Our target is the DnaA-like protein from Chitinophaga, possibly just one domain of it, and its sequence is MRKKIIFPCSRYPRLSEELMTRICSALQLRIEVLISGRNSKEVACARQVICHLFCSFSDLSFGQIGTLIGRSRPAVYYNNSEAIKHLQTKDQLFVNYWLKSIRIILKSMDELPLEMFEKKQYIRCK
The binder is a small designed protein of 65 residues, and it started as NRARRMLRNGIAALKEAKSFSSDPERRAEIQKMIDRAEEIAENGTPEAMKESFNDIERFFERLDQ

This is the structural model for those sequences.
Amino acid sequence: MRKKIIFPCSRYPRLSEELMTRICSALQLRIEVLISGRNSKEVACARQVICHLFCSFSDLSFGQIGTLIGRSRPAVYYNNSEAIKHLQTKDQLFVNYWLKSIRIILKSMDELPLEMFEKKQYIRCK
Amino acid sequence: NRARRMLRNGIAALKEAKSFSSDPERRAEIQKMIDRAEEIAENGTPEAMKESFNDIERFFERLDQ
Repeated sequence: MRKKIIFPCSRYPRLSEELMTRICSALQLRIEVLISGRNSKEVACARQVICHLFCSFSDLSFGQIGTLIGRSRPAVYYNNSEAIKHLQTKDQLFVNYWLKSIRIILKSMDELPLEMFEKKQYIRCK
Repeated sequence: NRARRMLRNGIAALKEAKSFSSDPERRAEIQKMIDRAEEIAENGTPEAMKESFNDIERFFERLDQ
């Protein structure tokens, strides 16, 4: 299937950070924990969900996603691959986190004035 | 168009939800939502698109319970 772009993060550079903040809040996880080396089941699952959502629904490269979550490009690829496996096996924790995250994304795309996430502090007169 | 983009985002989410649903009744429910939403995204008014998007949001809200 061709990739659908829900998150125009390249046009709105701070959008990815805002979405990650909202997703972490919904999962009751702090961003510091997500970026850390911690590998509890919950943290690993959240990292996989976030990697998968940005890989599937954004215009960010694997490298850019890695910068967002404090991981290398190969680690992002690995996390996305694990996420796909969890979807196919219907891992309960993964599905729960996926549902909470997709709800936040859909709500955010409805609510957010995307223009606020352009580089307005760097905008020059045409 | 913003309304069409939002609705297509909801449709993409429904397609992924179907891929991990094994219950035939749930899969059929999701497919009906996809088919209707795709027609509205193609042919509907912005108001119909927003209403269809809201239906999709409510569906995910129910699943999250």
Every structure you'll hear about is a computed model, and every ranking is a prediction drawn from how good the modelled interface looks; nothing here was measured.

Round one was F60→M, in the binder's third helix. The phenylalanine lay against four target residues: W98, L99, I102 and L106. With methionine there, the design ranked about the same as the start, so the start remained the running best. M60 touched the target's W98 and R103 instead. Both side chains are large and nonpolar, which may be why so little changed, even though some polar contacts elsewhere, including one from the binder's D64 to the target's K100, dropped out.

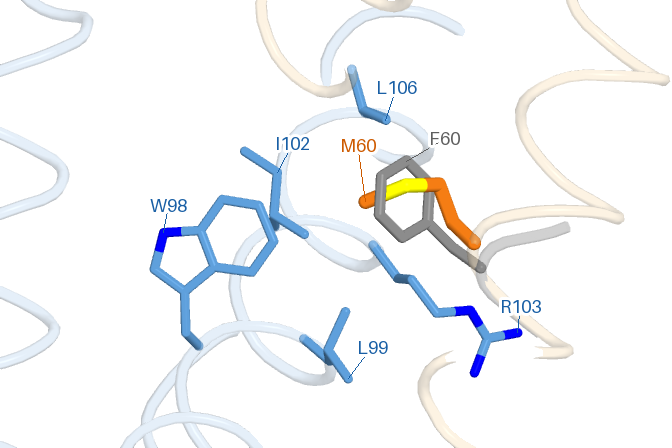
Close-up of F60→M, with the old side chain in gray, the new one in orange and the target's W98, L99, I102, R103 and L106 in blue. Dashes in these pictures mark polar contacts in a single prediction; the text follows the consensus of the predictions, so the two can differ.

Next came E16→L, in the middle of the binder's first helix. E16 hydrogen-bonded to the target's H52 and W98 and also lay against the W98 ring. This version ranked far lower, and the start stayed in place. L16 still touched W98 and picked up the target's F57, but both hydrogen bonds were gone. Leucine has no polar group to replace them, and that is the likely reason.

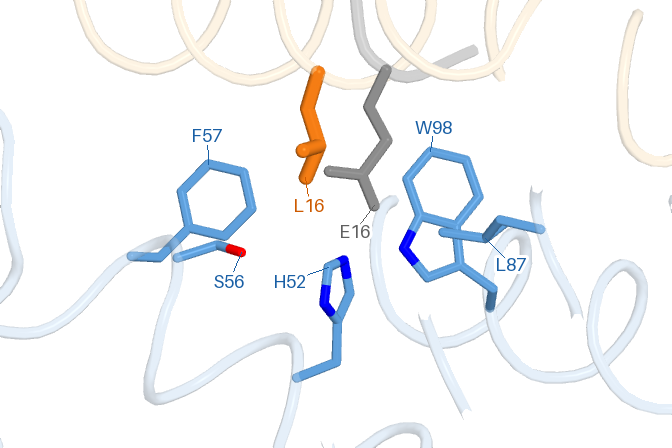
Close-up of E16→L, with the target's H52, S56, F57, L87 and W98.

Round three was F20→L, near the end of the same helix. F20 sat among the target's L87, V95 and W98. The swap ranked lower and was dropped. Here the contact list is little help, since L20 touched the same three residues. What leucine lacks is the flat aromatic ring, so perhaps it filled the site less well.

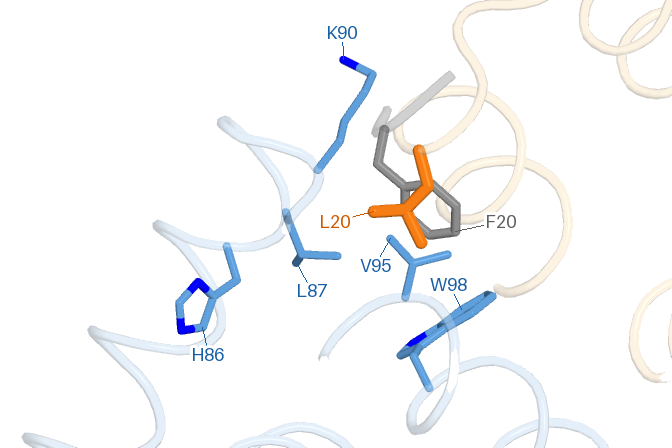
Close-up of F20→L, with the target's H86, L87, K90, V95 and W98.

Then D64→Q, at the tail of the third helix. D64 formed salt bridges with two positively charged target residues, K100 and R103. The glutamine version ranked far lower, so the start was still the running best. The model could not settle on a reliable placement, which leaves no new contacts to read. Glutamine is polar but uncharged, so the loss of the negative charge is the natural suspect.

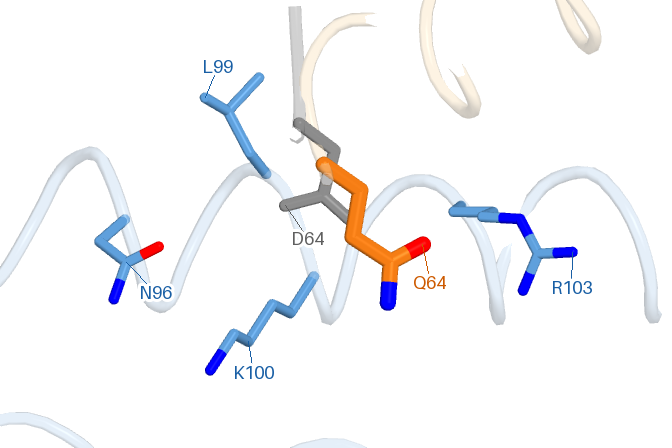
Close-up of D64→Q, with the target's N96, L99, K100 and R103.

Round five was S19→I, one position before F20. The serine had no steady contact with the target. With isoleucine the design ranked higher, and it became the running best. I19 now lay against the target's L87 and Q88, while the neighbouring F20 also reached L99. A plausible reading is that a nonpolar side chain gave the binder extra greasy contact where serine had offered none.

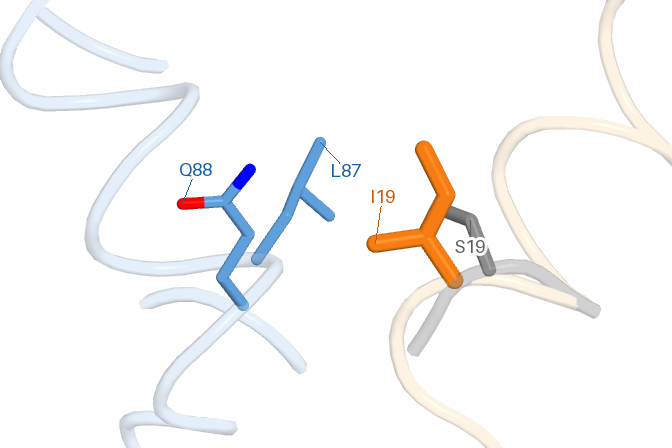
Close-up of S19→I, with the target's L87 and Q88.

With I19 in place, position 60 came up again, this time as F60→I. The phenylalanine was still against the target's W98, L99, I102 and L106. The isoleucine version ranked higher, and it was carried forward as the new running best. Yet I60 kept only one listed contact, with the target's R103. The contacts don't explain the gain, and it's better to say so than to invent a story.

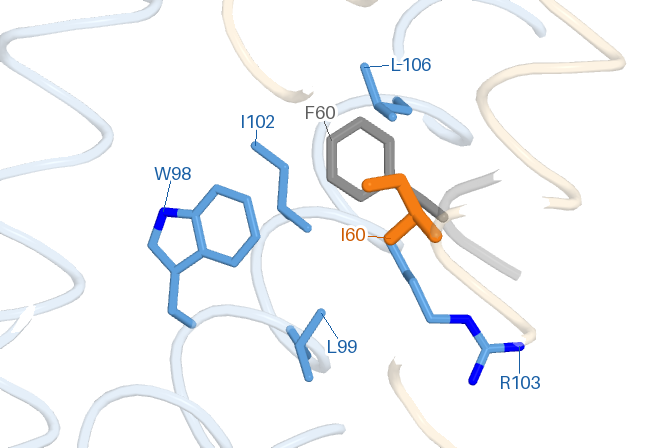
Close-up of F60→I, with the target's W98, L99, I102, R103 and L106.

Round seven was N9→Q, in the first helix. N9 rested against the target's F57 and M109. The outcome was level with the running best, which therefore stood. Q9 kept both contacts and added the target's I6. Asparagine and glutamine carry the same polar group and differ by one carbon in length, so a similar ranking isn't surprising.

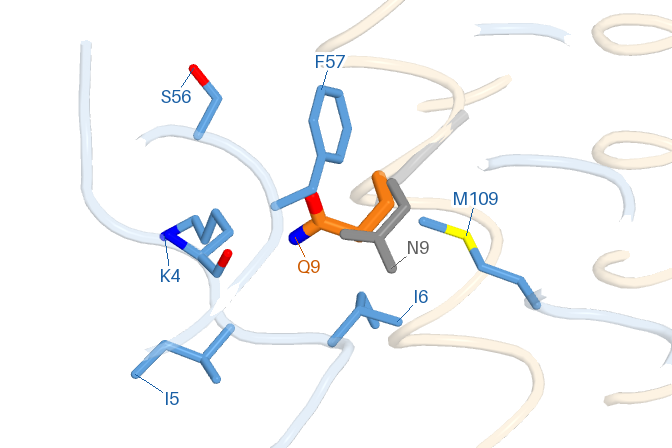
Close-up of N9→Q, with the target's K4, I5, I6, S56, F57 and M109.

F20→L then had a second hearing, now with I19 and I60 in the background. F20 was touching the target's L87, V95, W98 and L99. Again the leucine version ranked lower, and it went no further. L20 held on to L87 and W98, gained the target's F94, and lost V95 and L99. As before, the missing aromatic ring is a reasonable explanation.

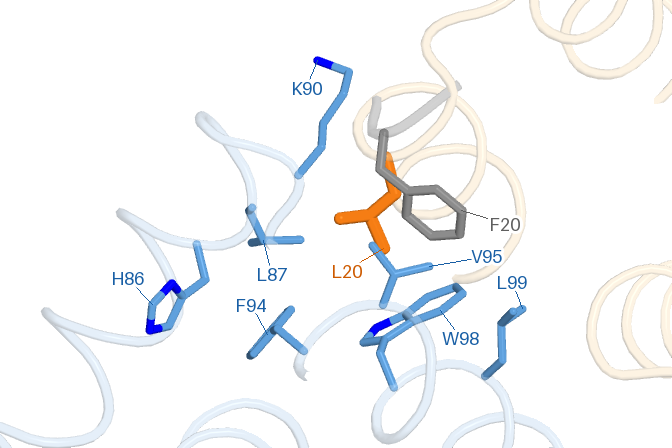
Close-up of F20→L in the later background, with the target's H86, L87, K90, F94, V95, W98 and L99.

Round nine was E57→M, in the third helix. E57 lay against the target's L106 but also sat close to D110, a residue of the same negative charge. On paper, that looks like a place to remove a charge. The methionine version ranked lower, and the running best was unchanged. M57 touched the target's R103, L106 and K107, more residues than before. Two of those are positively charged, so a glutamate may be worth more there than its awkward neighbour suggests, though that is only a guess.

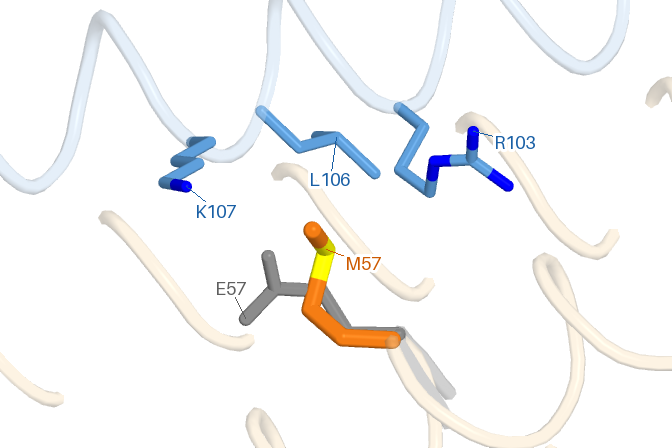
Close-up of E57→M, with the target's R103, L106 and K107.

Back to position 16, with E16→Y. The glutamate was hydrogen-bonded to the target's H52 and W98, and lay against H52, L87 and W98. Tyrosine ranked far lower, so E16 stayed. Y16 kept the hydrogen bond to H52 and gained contact with the target's F57, but the one to W98 was lost. Tyrosine is bulkier and normally uncharged, and it seems a poor stand-in for glutamate here.

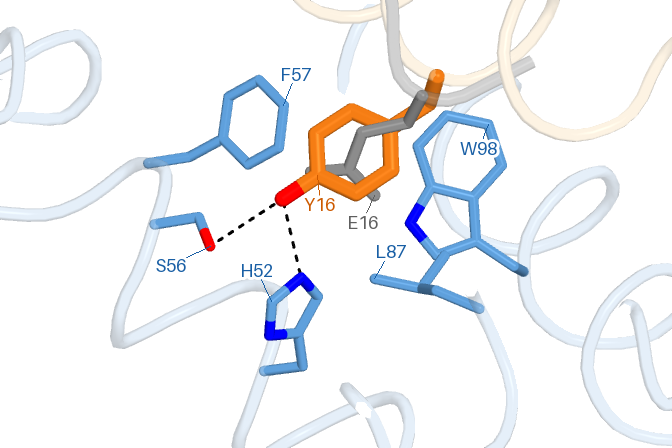
Close-up of E16→Y, with the target's H52, S56, F57, L87 and W98.

Position 64 returned too, as D64→Y. The aspartate was holding its salt bridges to the target's K100 and R103 and touching L99. The tyrosine version ranked far lower and was set aside. Once more the model gave no placement worth trusting, so there are no contacts to interpret. Like glutamine, tyrosine brings no negative charge to those two positive residues, which fits both results at this position.

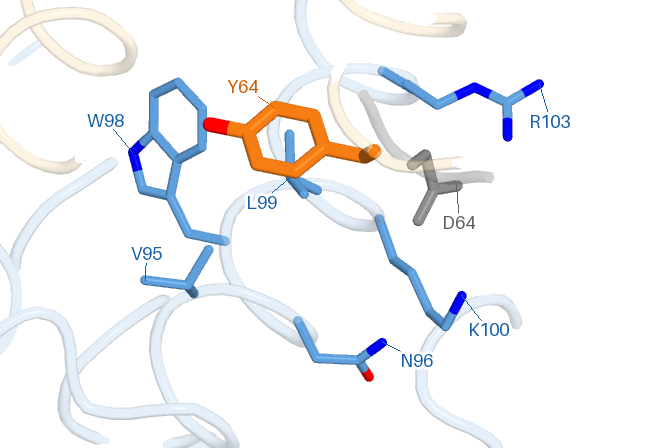
Close-up of D64→Y, with the variant laid onto the earlier design's pose and the target's V95, N96, W98, L99, K100 and R103 shown.

Round twelve was F20→V. The phenylalanine still reached the target's L87, V95, W98 and L99. Valine ranked far lower, and the running best held. V20 touched only L87. It is nonpolar, like phenylalanine, but much smaller, so it probably can't fill the same space.

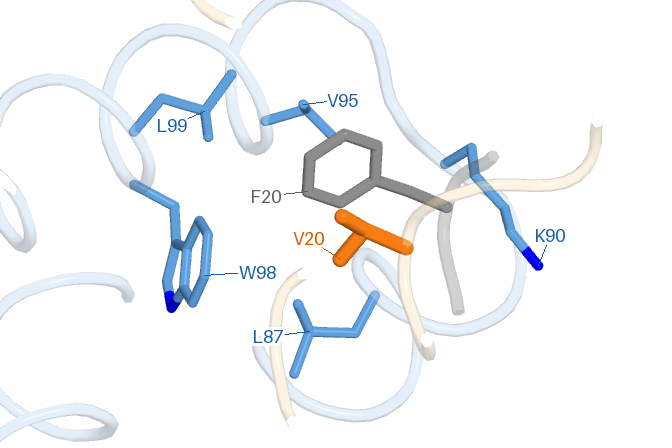
Close-up of F20→V, with the target's L87, K90, V95, W98 and L99.

Next was G10→Y, on the first helix. The glycine had only the slightest contact with the target's L106. This swap ranked far lower, and G10 was kept. Y10 did lie against L106, but the binder's K50 lost its salt bridge to the target's D110 and its F53 lost contact with L106. A likely cause is bulk: a large ring was put where there had been no side chain at all.

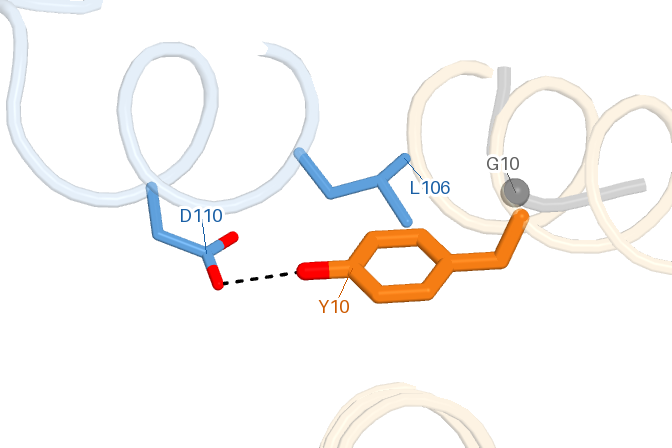
Close-up of G10→Y, with the target's L106 and D110.

Then L63→R, in the third helix beside D64. L63 touched one target residue, L99. The arginine version ranked far lower and was not kept. The model had no dependable placement for it, so the new contacts are unknown. Arginine swaps a greasy side chain for a positively charged one, at a spot facing a leucine and not far from the target's own K100 and R103, and that is probably unfavourable.

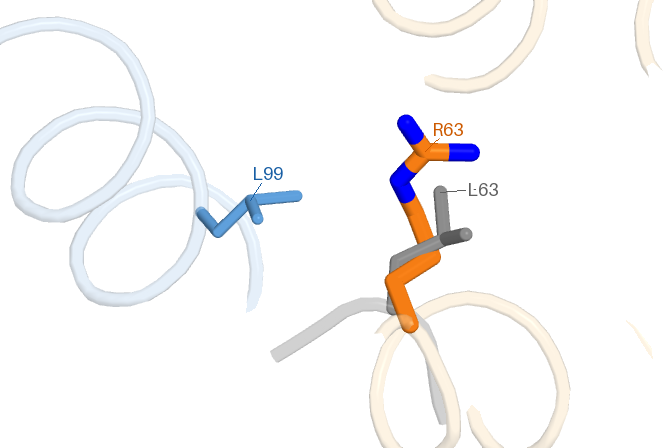
Close-up of L63→R, with the target's L99.

Position 16 came round once more, as E16→D. The glutamate's contacts were as before: hydrogen bonds to the target's H52 and W98, plus contact with H52, L87 and W98. Aspartate ranked far lower, leaving the running best as it was. D16 still touched L87 and W98, but neither hydrogen bond survived. The charge is the same and the side chain is one carbon shorter, so reach is the likely problem.

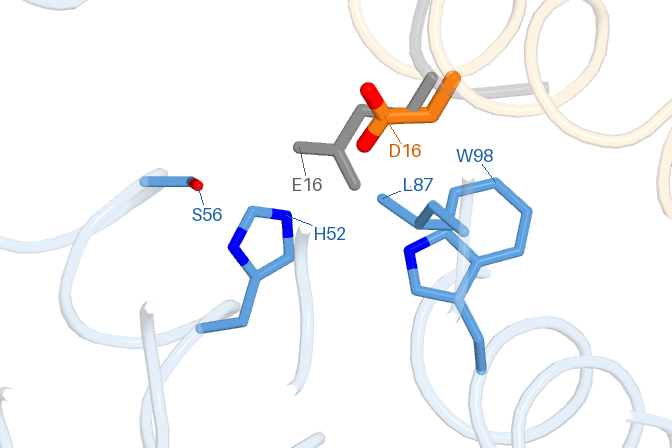
Close-up of E16→D, with the target's H52, S56, L87 and W98.

Round sixteen was M6→K, early in the first helix. M6 lay against the target's M109 and D110. The lysine version ranked higher and became the running best. K6 kept its contact with M109 and formed a salt bridge with D110. The binder's K50 lost its own salt bridge to D110, so one was exchanged for another. Still, a positive charge beside a negative one is a sensible reason for the gain.

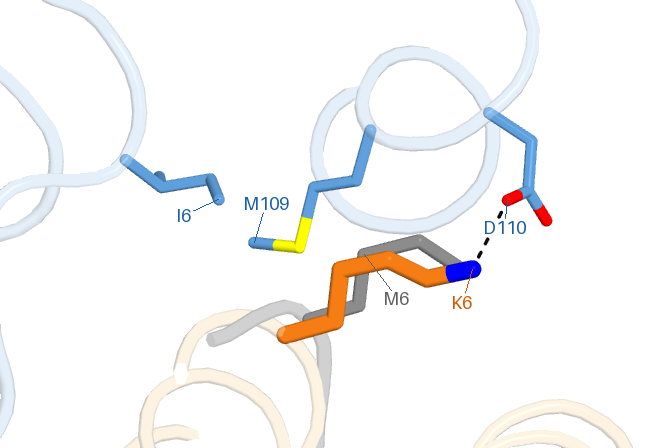
Close-up of M6→K, with the target's I6, M109 and D110.

That was the last round, and the overall best is the design carrying S19→I, F60→I and M6→K, predicted to rank far higher than the start: NRARRKLRNGIAALKEAKIFSSDPERRAEIQKMIDRAEEIAENGTPEAMKESFNDIERFIERLDQ

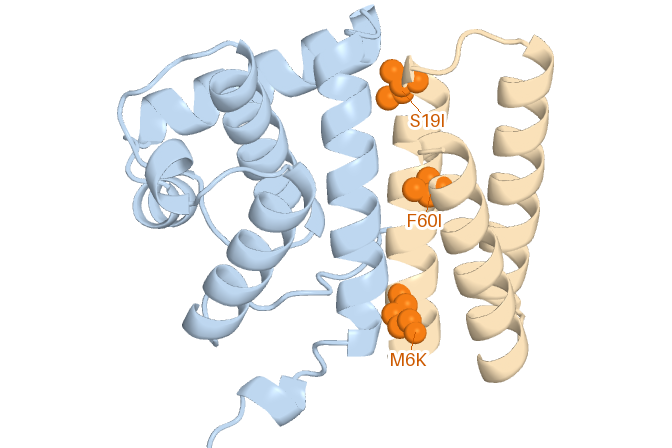
The whole final complex, with the target in pale blue, the binder in pale orange, and the side chains that differ from the start as orange spheres.

So what does this target want from a binder, as far as the predictions go? Three positions carry much of the interface. Position 16 favors glutamate, facing the target's H52 and W98: leucine, tyrosine and aspartate all ranked far lower, so neither greasy contact, nor one retained hydrogen bond, nor charge alone was enough. Position 20 favors phenylalanine, in the nonpolar site around the target's L87, V95, W98 and L99; leucine ranked lower twice, and the smaller valine far lower. Position 64 favors aspartate, opposite the target's K100 and R103, and neither uncharged replacement held up.

Around those, the predictions favor a nonpolar side chain at 19, against the target's L87 and Q88, and a positive one at 6, near D110. Leucine is worth keeping at 63, at least over arginine, and glycine at 10, at least over tyrosine. Glutamate did better than methionine at 57, for reasons that remain unclear. Position 9 tolerated either asparagine or glutamine. At 60, isoleucine ranked higher and methionine about level, but they were tried in different backgrounds, and the contacts don't say why isoleucine helped.

The things to avoid are losing the acid at 16 or 64, shrinking the ring at 20, and forcing bulk in at 10. And count contacts with caution: several swaps here gained a neighbour and still ranked lower.